# Side-chain substitutions in a minibinder for a Sphingomonas protein

The target is a Rho termination factor N-terminal domain-containing protein from Sphingomonas.

Target sequence: MKKIYLIGAAMVGTKLRYPSDGVIETSPEQADDLVKAGLARVDDLDSLKVDELRAIALAESVSVGPAVLKDDLIAAIRARRQNKA

Starting binder sequence: SRRRIYNRLKGLSAEEFKRFVERLRELVRRSPKLNRGVLKISGIPKTREDQEDLIEYIMIKLRTLRPEQRRELMRIVNEAIDEVQ

Backbone model:
């Protein structure tokens, strides 16, 4: 299974999904198809280091405190992506 | 009109809708305007709920695609409906 987030409405399997659904787990093949179509991006946040996550938060305009835990940083980035669309 | 297409799709029996999806996938595959990933139909809906999800996806695309792609999608959707009725 691969984690993605949607940029626009898309069929994931037989279900219509939306960016407001947040992180979606699907097959690697379907994830690749959606990414190639420009409808999704990979969510690999769980595999990243805190410094990398802070760089992503800065780049995506996610405001976080200086002492946040890694899990809270990941949640903040995901919340922004879910609500941005 | 998009409302007319919606009503026609909702009126298909389960067997007609299956044949419609099979035919629509073939027509999309053959269309240079649509076969580059702008419309992705991965499977045949097995429940009424999944059928309704696919109908809504089609209606979203009829609203949001570029004008030339939208006209092509309208044409092949109507063609596929005509062939199964």
């Amino acid at each position: 299974m691969k984690k993605i987030y949607l940029i626009g409405a898309a069929m994931v399997g037989t279900k219509l999904r939306y960016p407001s659904d947040g992180v979606i787990e699907t097959s690697p093949e379907q994830a690749d198809d959606l990414v190639k179509a420009g409808l999704a991006r990979v969510d690999d946040l769980d595999s990243l280091k805190v410094d990398e996550l802070r760089a992503i938060a800065l780049a995506e305009s996610v405001s976080v405190g200086p002492a946040v835990l890694k899990d809270d940083l990941i949640a903040a980035i995901r919340a922004r992506r879910q609500n941005k669309a | 009109s998009r409302r007319r297409i919606y009503n026609r799709l909702k009126g298909l029996s389960a067997e007609e809708f299956k044949r419609f999806v099979e035919r629509l996938r073939e027509l999309v595959r053959r269309s240079p305007k649509l076969n580059r990933g702008v419309l992705k139909i991965s499977g045949i809906p097995k429940t009424r709920e999944d059928q309704e999800d696919l109908i809504e996806y089609i209606m979203i695309k009829l609203r949001t695609l570029r004008p030339e792609q939208r006209r092509e999608l309208m044409r092949i959707v109507n063609e596929a409906i005509d062939e199964v009725q």

Nothing here is measured: all structures and binding effects are computational predictions.

## Variant 1

The starting binder, our first template, receives Lys40 to Pro and Tyr57 to Leu. Lys40, in a loop, grazes the target's Met11 and Asp33, while Tyr57, on helix 3, rests against the target's Ala10, Met11 and Leu16.

With these substitutions, the complex is predicted to be less stable. No reliable binding mode emerges. Leucine may cover the nonpolar patch less fully than a ring does, though proline's restriction of the loop could also matter.

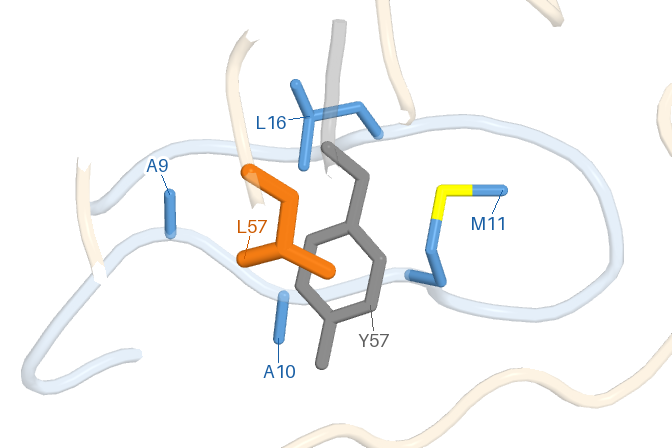
Tyr57 to Leu near the target's Ala10, Met11 and Leu16, with the old side chain gray, the new one orange and target residues blue. Only one of the repeated predictions is pictured each time, with dashes for its possible hydrogen bonds; the description keeps to bonds found in a majority of the models.

## Variant 2

Helix 3 takes Glu49 to Gln and Leu54 to Phe. Glu49 forms a salt bridge with the target's Lys15, and Leu54 touches the target's Met11.

The target is expected to be bound worse than by the template, and the binder's placement is uncertain. Glutamine lacks the charge for a salt bridge, and phenylalanine may crowd Met11.

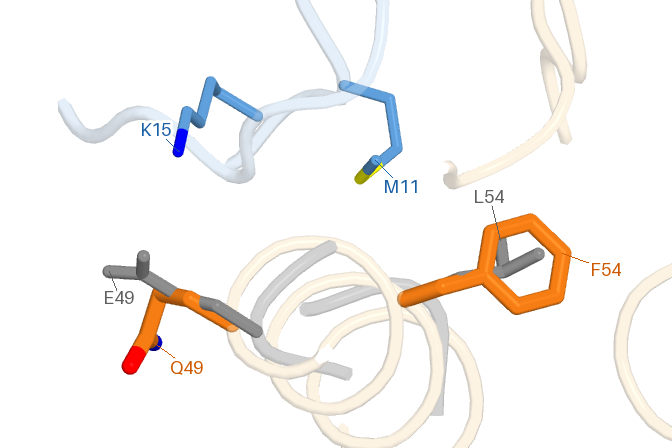
Glu49 to Gln and Leu54 to Phe, with the target's Met11 and Lys15.

## Variant 3

Glu49 to Gln is now paired with Glu56 to Pro. Glu49 bridges to the target's Lys15, and Glu56, also on helix 3, lies against the target's Leu16.

Predicted binding is diminished, with no dependable arrangement of the chains. Besides the lost charges, proline cannot donate a backbone hydrogen bond and may distort the main contact helix.

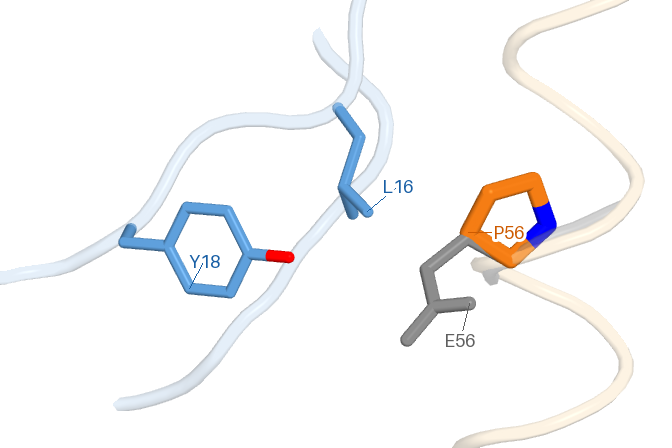
Glu56 to Pro, overlaid on the earlier pose, beside the target's Leu16 and Tyr18.

## Variant 4

The substitutions are Asp53 to Phe, Tyr57 to Met and Ile60 to Trp, all on helix 3. Asp53 hydrogen-bonds to the backbone of the target's Leu16, Tyr57 covers the target's nonpolar patch, and Ile60 skims its Ala9, Leu16 and Tyr18.

The modelled complex is less stable and its geometry unresolved. Phenylalanine cannot make Asp53's hydrogen bond, and the redistributed bulk may fit poorly.

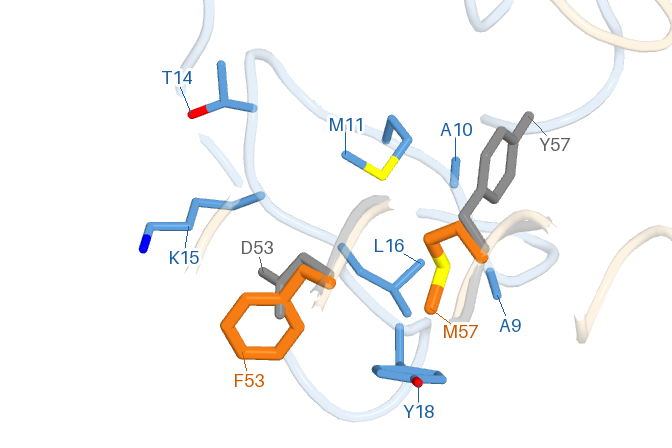
Asp53 to Phe and Tyr57 to Met, overlaid on the earlier pose, near the target's Met11, Lys15 and Leu16.

## Variant 5

This variant combines Asp50 to Asn, Asp53 to Trp and Glu56 to Lys. Asp50, on helix 3, hydrogen-bonds to the target's Thr14 and forms a salt bridge with its Lys15. Asp53 and Glu56 both touch the target's Leu16.

The target is predicted to be held worse than by the template, and no trustworthy complex appears. Removing both aspartates plausibly undoes the helix's polar anchoring.

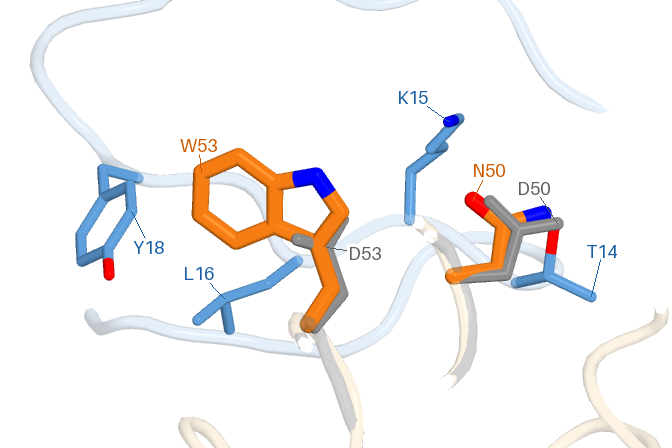
Asp50 to Asn and Asp53 to Trp, overlaid on the earlier pose, near the target's Thr14, Lys15 and Leu16.

## Variant 6

Here Asp53 to Glu accompanies Glu56 to Lys. Both original residues contact the target's Leu16, with Asp53 bonding to its backbone.

Computed binding is diminished, and the docking is unclear. Glutamate keeps the charge, but its extra methylene may misplace the hydrogen bond. The charge reversal at 56 is not tested separately.

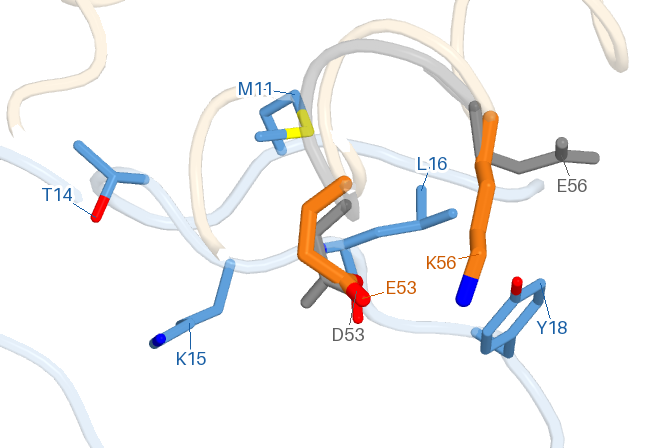
Asp53 to Glu and Glu56 to Lys, near the target's Lys15, Leu16 and Tyr18.

## Variant 7

The substitutions are Ile60 to Met and Val77 to Ile. Ile60 only brushes the target's Ala9, Leu16 and Tyr18, and Val77, on helix 4, has no consistent contact.

With this pair, the complex is expected to be less stable, and it has no credible pose. The contacts do not explain why such mild changes matter.

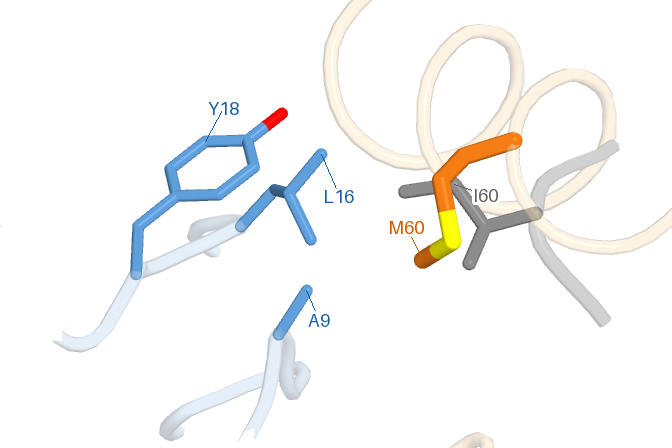
Ile60 to Met, with the target's Ala9, Leu16 and Tyr18.

## Variant 8

Glu49 to Asp comes with Tyr57 to Val. Glu49 pairs with the target's Lys15, and Tyr57 spans the target's Ala10, Met11 and Leu16.

The target is predicted to be bound worse than by the template, with the binder's position undetermined. Both replacements are shorter and may fall short of their partners. Valine also suits helices poorly.

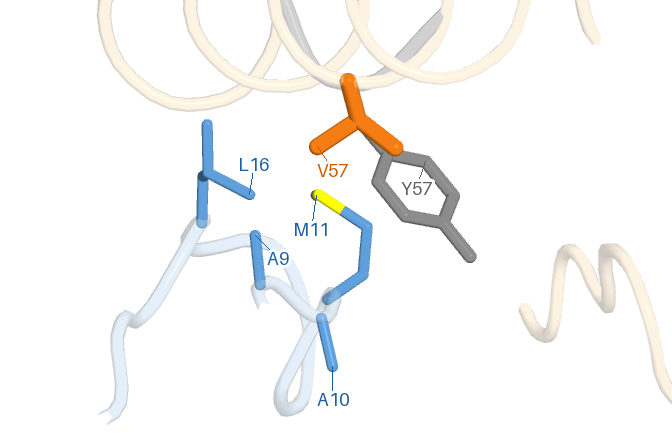
Tyr57 to Val, overlaid on the earlier pose, facing the target's Ala10, Met11 and Leu16.

## Variant 9

The binder takes Asp50 to Glu and Asp53 to Leu. Asp50 engages the target's Thr14 and Lys15, and Asp53 the backbone of its Leu16.

Modelled binding is diminished, and no convincing interface forms. Leucine offers no hydrogen-bond acceptor, while glutamate may overreach Asp50's partners.

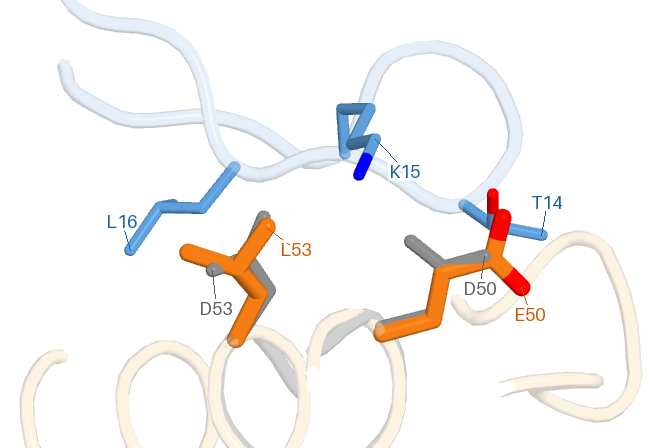
Asp50 to Glu and Asp53 to Leu, overlaid on the earlier pose, with the target's Thr14, Lys15 and Leu16.

## Variant 10

The substitutions are Gly43 to Glu, in the loop before helix 3, and Glu68 to Arg, on helix 4. Neither original residue touches the target consistently.

The complex is predicted to be far more stable, and this variant becomes the template. Glu43 lies against the target's Gly13 and Thr14, and the binder's Ile60 settles against the target's Tyr18. Arg68 makes no lasting contact. Replacing glycine may add contact surface and steady the loop, although an indirect contribution from Arg68 remains possible.

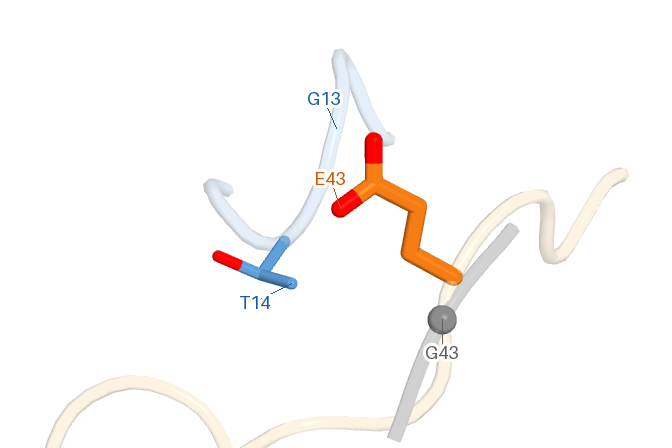
Gly43 to Glu, beside the target's Gly13 and Thr14.

## Variant 11

Glu43 to Arg is combined with Asp50 to Glu. Glu43 touches the target's Gly13 and Thr14, and Asp50 bonds to its Thr14 and Lys15.

The target is expected to be bound far worse than by the template, with no reliable placement. Arginine brings positive charge toward the target's Lys15, and a longer acid at 50 may again fit badly.

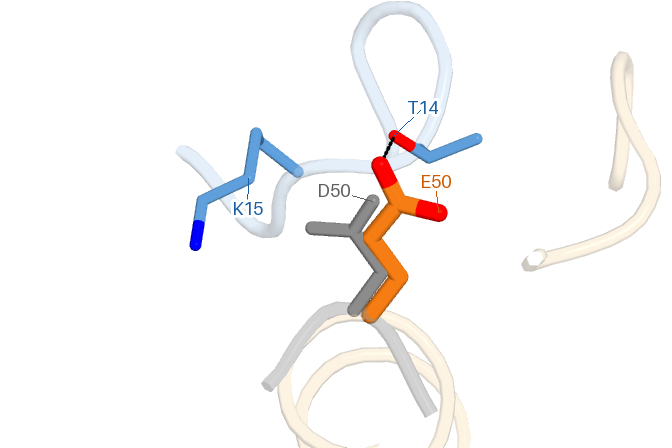
Asp50 to Glu, with the target's Thr14 and Lys15.

## Variant 12

This variant carries Glu49 to Gln, Asp50 to Tyr and Tyr57 to Phe. Glu49 now only grazes the target's Lys15, Asp50 retains its bonds to the target's Thr14 and Lys15, and Tyr57 covers the nonpolar patch.

Predicted binding is greatly diminished, and the pose is uncertain. Losing Asp50's compact charge is a likely cause, so this says little about whether Tyr57 needs its hydroxyl.

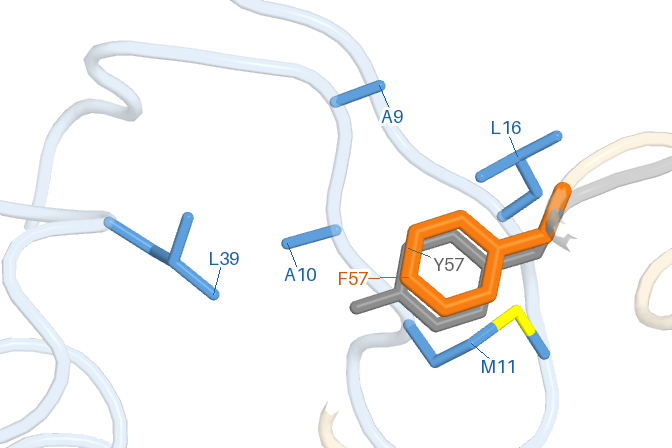
Tyr57 to Phe, near the target's Ala10, Met11 and Leu16.

## Variant 13

The substitutions are Val38 to Asn and Ile60 to Leu. Val38, in the loop, has no persistent contact, while Ile60 rests on the target's Tyr18.

The computed complex is more stable, making this the new template. Asn38 has no regular partner, and Leu60 merely brushes the target's Ala9. Elsewhere, the binder's Arg36 meets the target's Ala37, and its Lys40 forms a salt bridge with the target's Asp33. The benefit may therefore be indirect, through a repositioned loop.

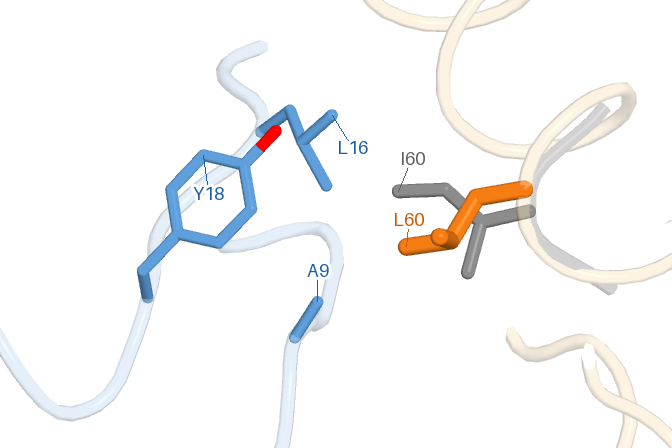
Ile60 to Leu, with the target's Ala9, Leu16 and Tyr18.

## Variant 14

Lys40 to Tyr joins Tyr57 to Trp. Lys40 bridges to the target's Asp33 and touches its Leu39, while Tyr57 lies over the target's Ala10, Met11 and Leu16.

The target is predicted to be bound far worse than by the template. Yet Tyr40 hydrogen-bonds to the target's Asp33 and touches its Leu34, and Trp57 extends to its Ala9. New salt bridges link the binder's Arg36 and Asp53 to the target's Asp33 and Lys15, respectively. These contacts do not explain the decline, and they show that added contacts need not improve a design.

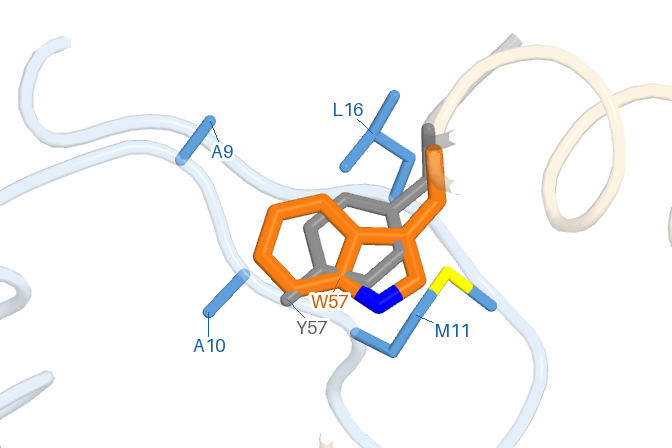
Tyr57 to Trp, against the target's Ala9, Ala10, Met11 and Leu16.

## Variant 15

The loop receives Glu43 to Phe and Ile44 to Leu. Glu43 contacts the target's Gly13 and Thr14, and Ile44 skims that same threonine.

Modelled binding is sharply diminished, with no dependable docking. A large aromatic ring may suit this small, partly polar turn poorly, though Leu44 could also reshape the binder's loop.

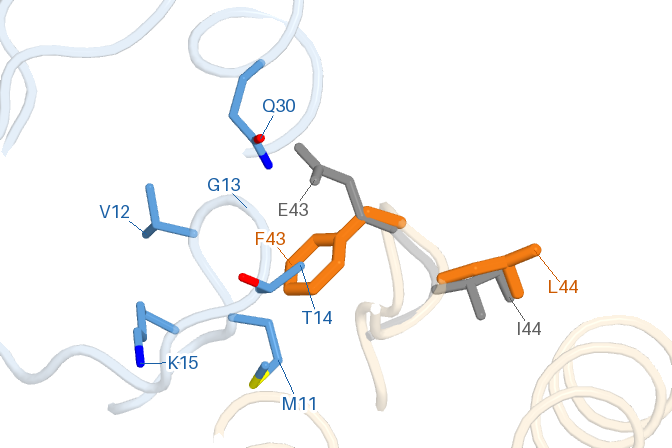
Glu43 to Phe and Ile44 to Leu, overlaid on the earlier pose, near the target's Gly13 and Thr14.

## Variant 16

The substitutions are Lys40 to Pro, Glu56 to Lys and Gln69 to Leu. Lys40 contacts the target's Asp33 and Leu39. Glu56 touches the target's Leu16 and hydrogen-bonds to its Tyr18, while Gln69, on helix 4, has no regular partner.

The complex is expected to be less stable. Pro40 still touches Leu39 but cannot form the salt bridge, Lys56 only grazes Leu16, and Leu69 stays out of the interface. The binder's Arg36 also leaves the target's Ala37. Contacts may simply be lost here without anything replacing them.

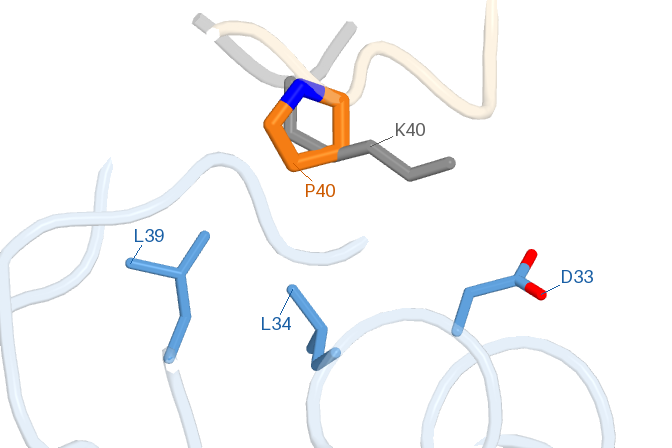
Lys40 to Pro, with the target's Asp33, Leu34 and Leu39.

## Variant 17

Arg36 to Gln is paired with Asp50 to Phe. The binder's Arg36 leans on the target's Lys36 and Ala37, and Asp50 bonds to the target's Thr14 and Lys15.

The target is predicted to be held far worse than by the template, and no clear binding mode remains. Phenylalanine can make neither of Asp50's polar bonds, which makes it the likelier cause.

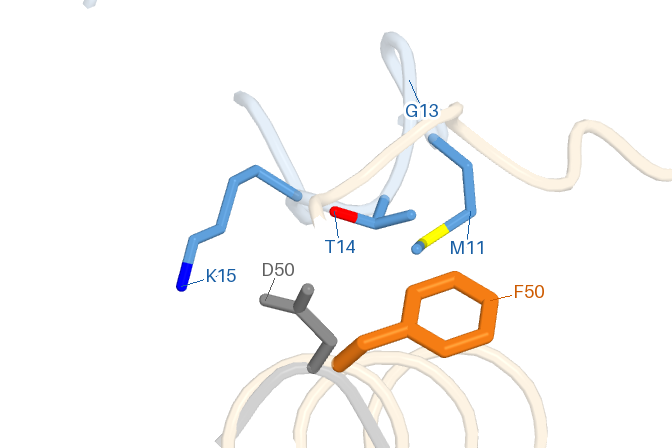
Asp50 to Phe, overlaid on the earlier pose, near the target's Thr14 and Lys15.

## Variant 18

This variant carries Arg36 to Ser, Ile41 to Thr and Glu56 to Lys. Arg36 touches the target's Lys36 and Ala37, Ile41 in the loop has no stable contact, and Glu56 meets the target's Leu16 and Tyr18.

Predicted binding is enhanced, and the variant becomes the template. Ser36 makes no lasting contact, while Thr41 and Lys56 only brush the target's Asp33 and Leu16, respectively. The binder's Lys40 loses its salt bridge and its contact with the target's Leu39, and Glu43 leaves the target's Thr14.

However, the binder's Asn38 now hydrogen-bonds to the backbone of the target's Met11 and nestles against that residue and the target's Leu34. The loop probably reseats around this anchor, though no single substitution can be credited. Lys56 is evidently tolerable in this setting.

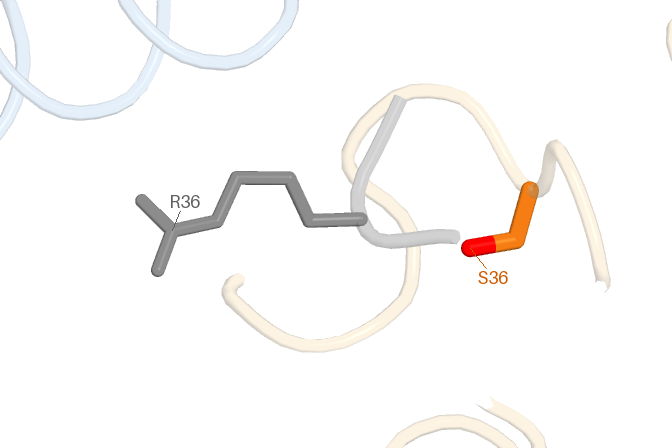
Arg36 to Ser, with the old binder overlaid on the new pose and no target residue near enough to draw.

## Variant 19

The substitutions are Asp50 to Glu and Tyr57 to Asp. Asp50 holds the target's Thr14 and Lys15, and Tyr57 covers its Ala9, Ala10, Met11 and Leu16.

The modelled complex is far less stable and cannot be placed reliably. Aspartate puts a small, charged group against a nonpolar patch, which is probably costly, and Glu50 may compound the problem.

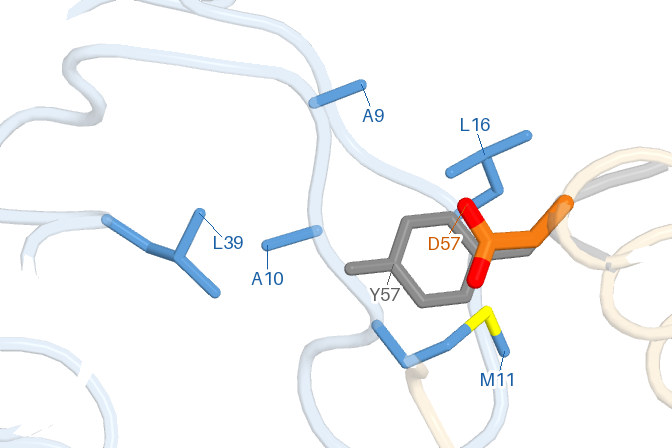
Tyr57 to Asp, overlaid on the earlier pose, facing the target's Ala9, Ala10, Met11 and Leu16.

## The final design and what the target favors

Variant 18 is the best overall, with a confidently modelled interface and far better predicted binding than the start. It carries Arg36 to Ser, Val38 to Asn, Ile41 to Thr, Gly43 to Glu, Glu56 to Lys, Ile60 to Leu and Glu68 to Arg.

Final binder sequence: SRRRIYNRLKGLSAEEFKRFVERLRELVRRSPKLNSGNLKTSEIPKTREDQEDLIKYIMLKLRTLRPRQRRELMRIVNEAIDEVQ

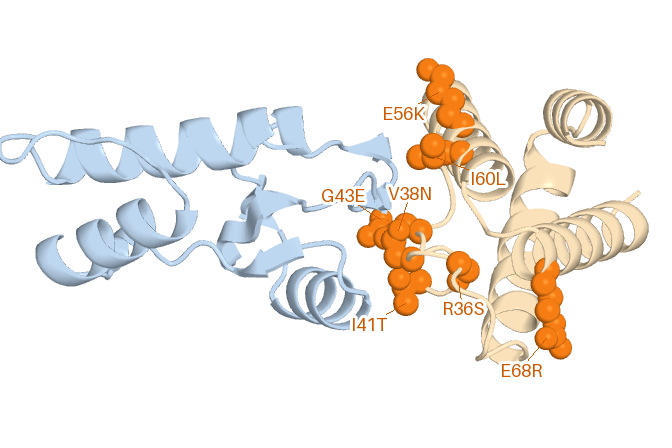
The whole final complex, with the target pale blue, the binder pale orange and side chains that differ from the start as orange spheres.

The predictions favor keeping the core of the binder's helix 3. Short acids suit its polar sites: Asp50 for the target's Thr14 and Lys15, and Asp53 for the backbone of the target's Leu16. Leu54 supplies aliphatic contact with the target's Met11, and Tyr57 lays a ring across the target's Ala9, Ala10, Met11 and Leu16. Every variant altering these four positions fares worse, although each carries more than one substitution.

In the binder's loop, the predictions favor Glu43 against the target's Gly13, and a small hydrogen-bonding residue, Asn38, at the target's Met11 backbone near its Leu34 and Leu39. The contacts of binder positions 36, 40, 56 and 60 appear more dispensable.

They argue against lengthening or neutralizing the two aspartates, replacing Tyr57 with a smaller, larger or charged side chain, putting arginine or phenylalanine at 43, and introducing proline into the contact helix.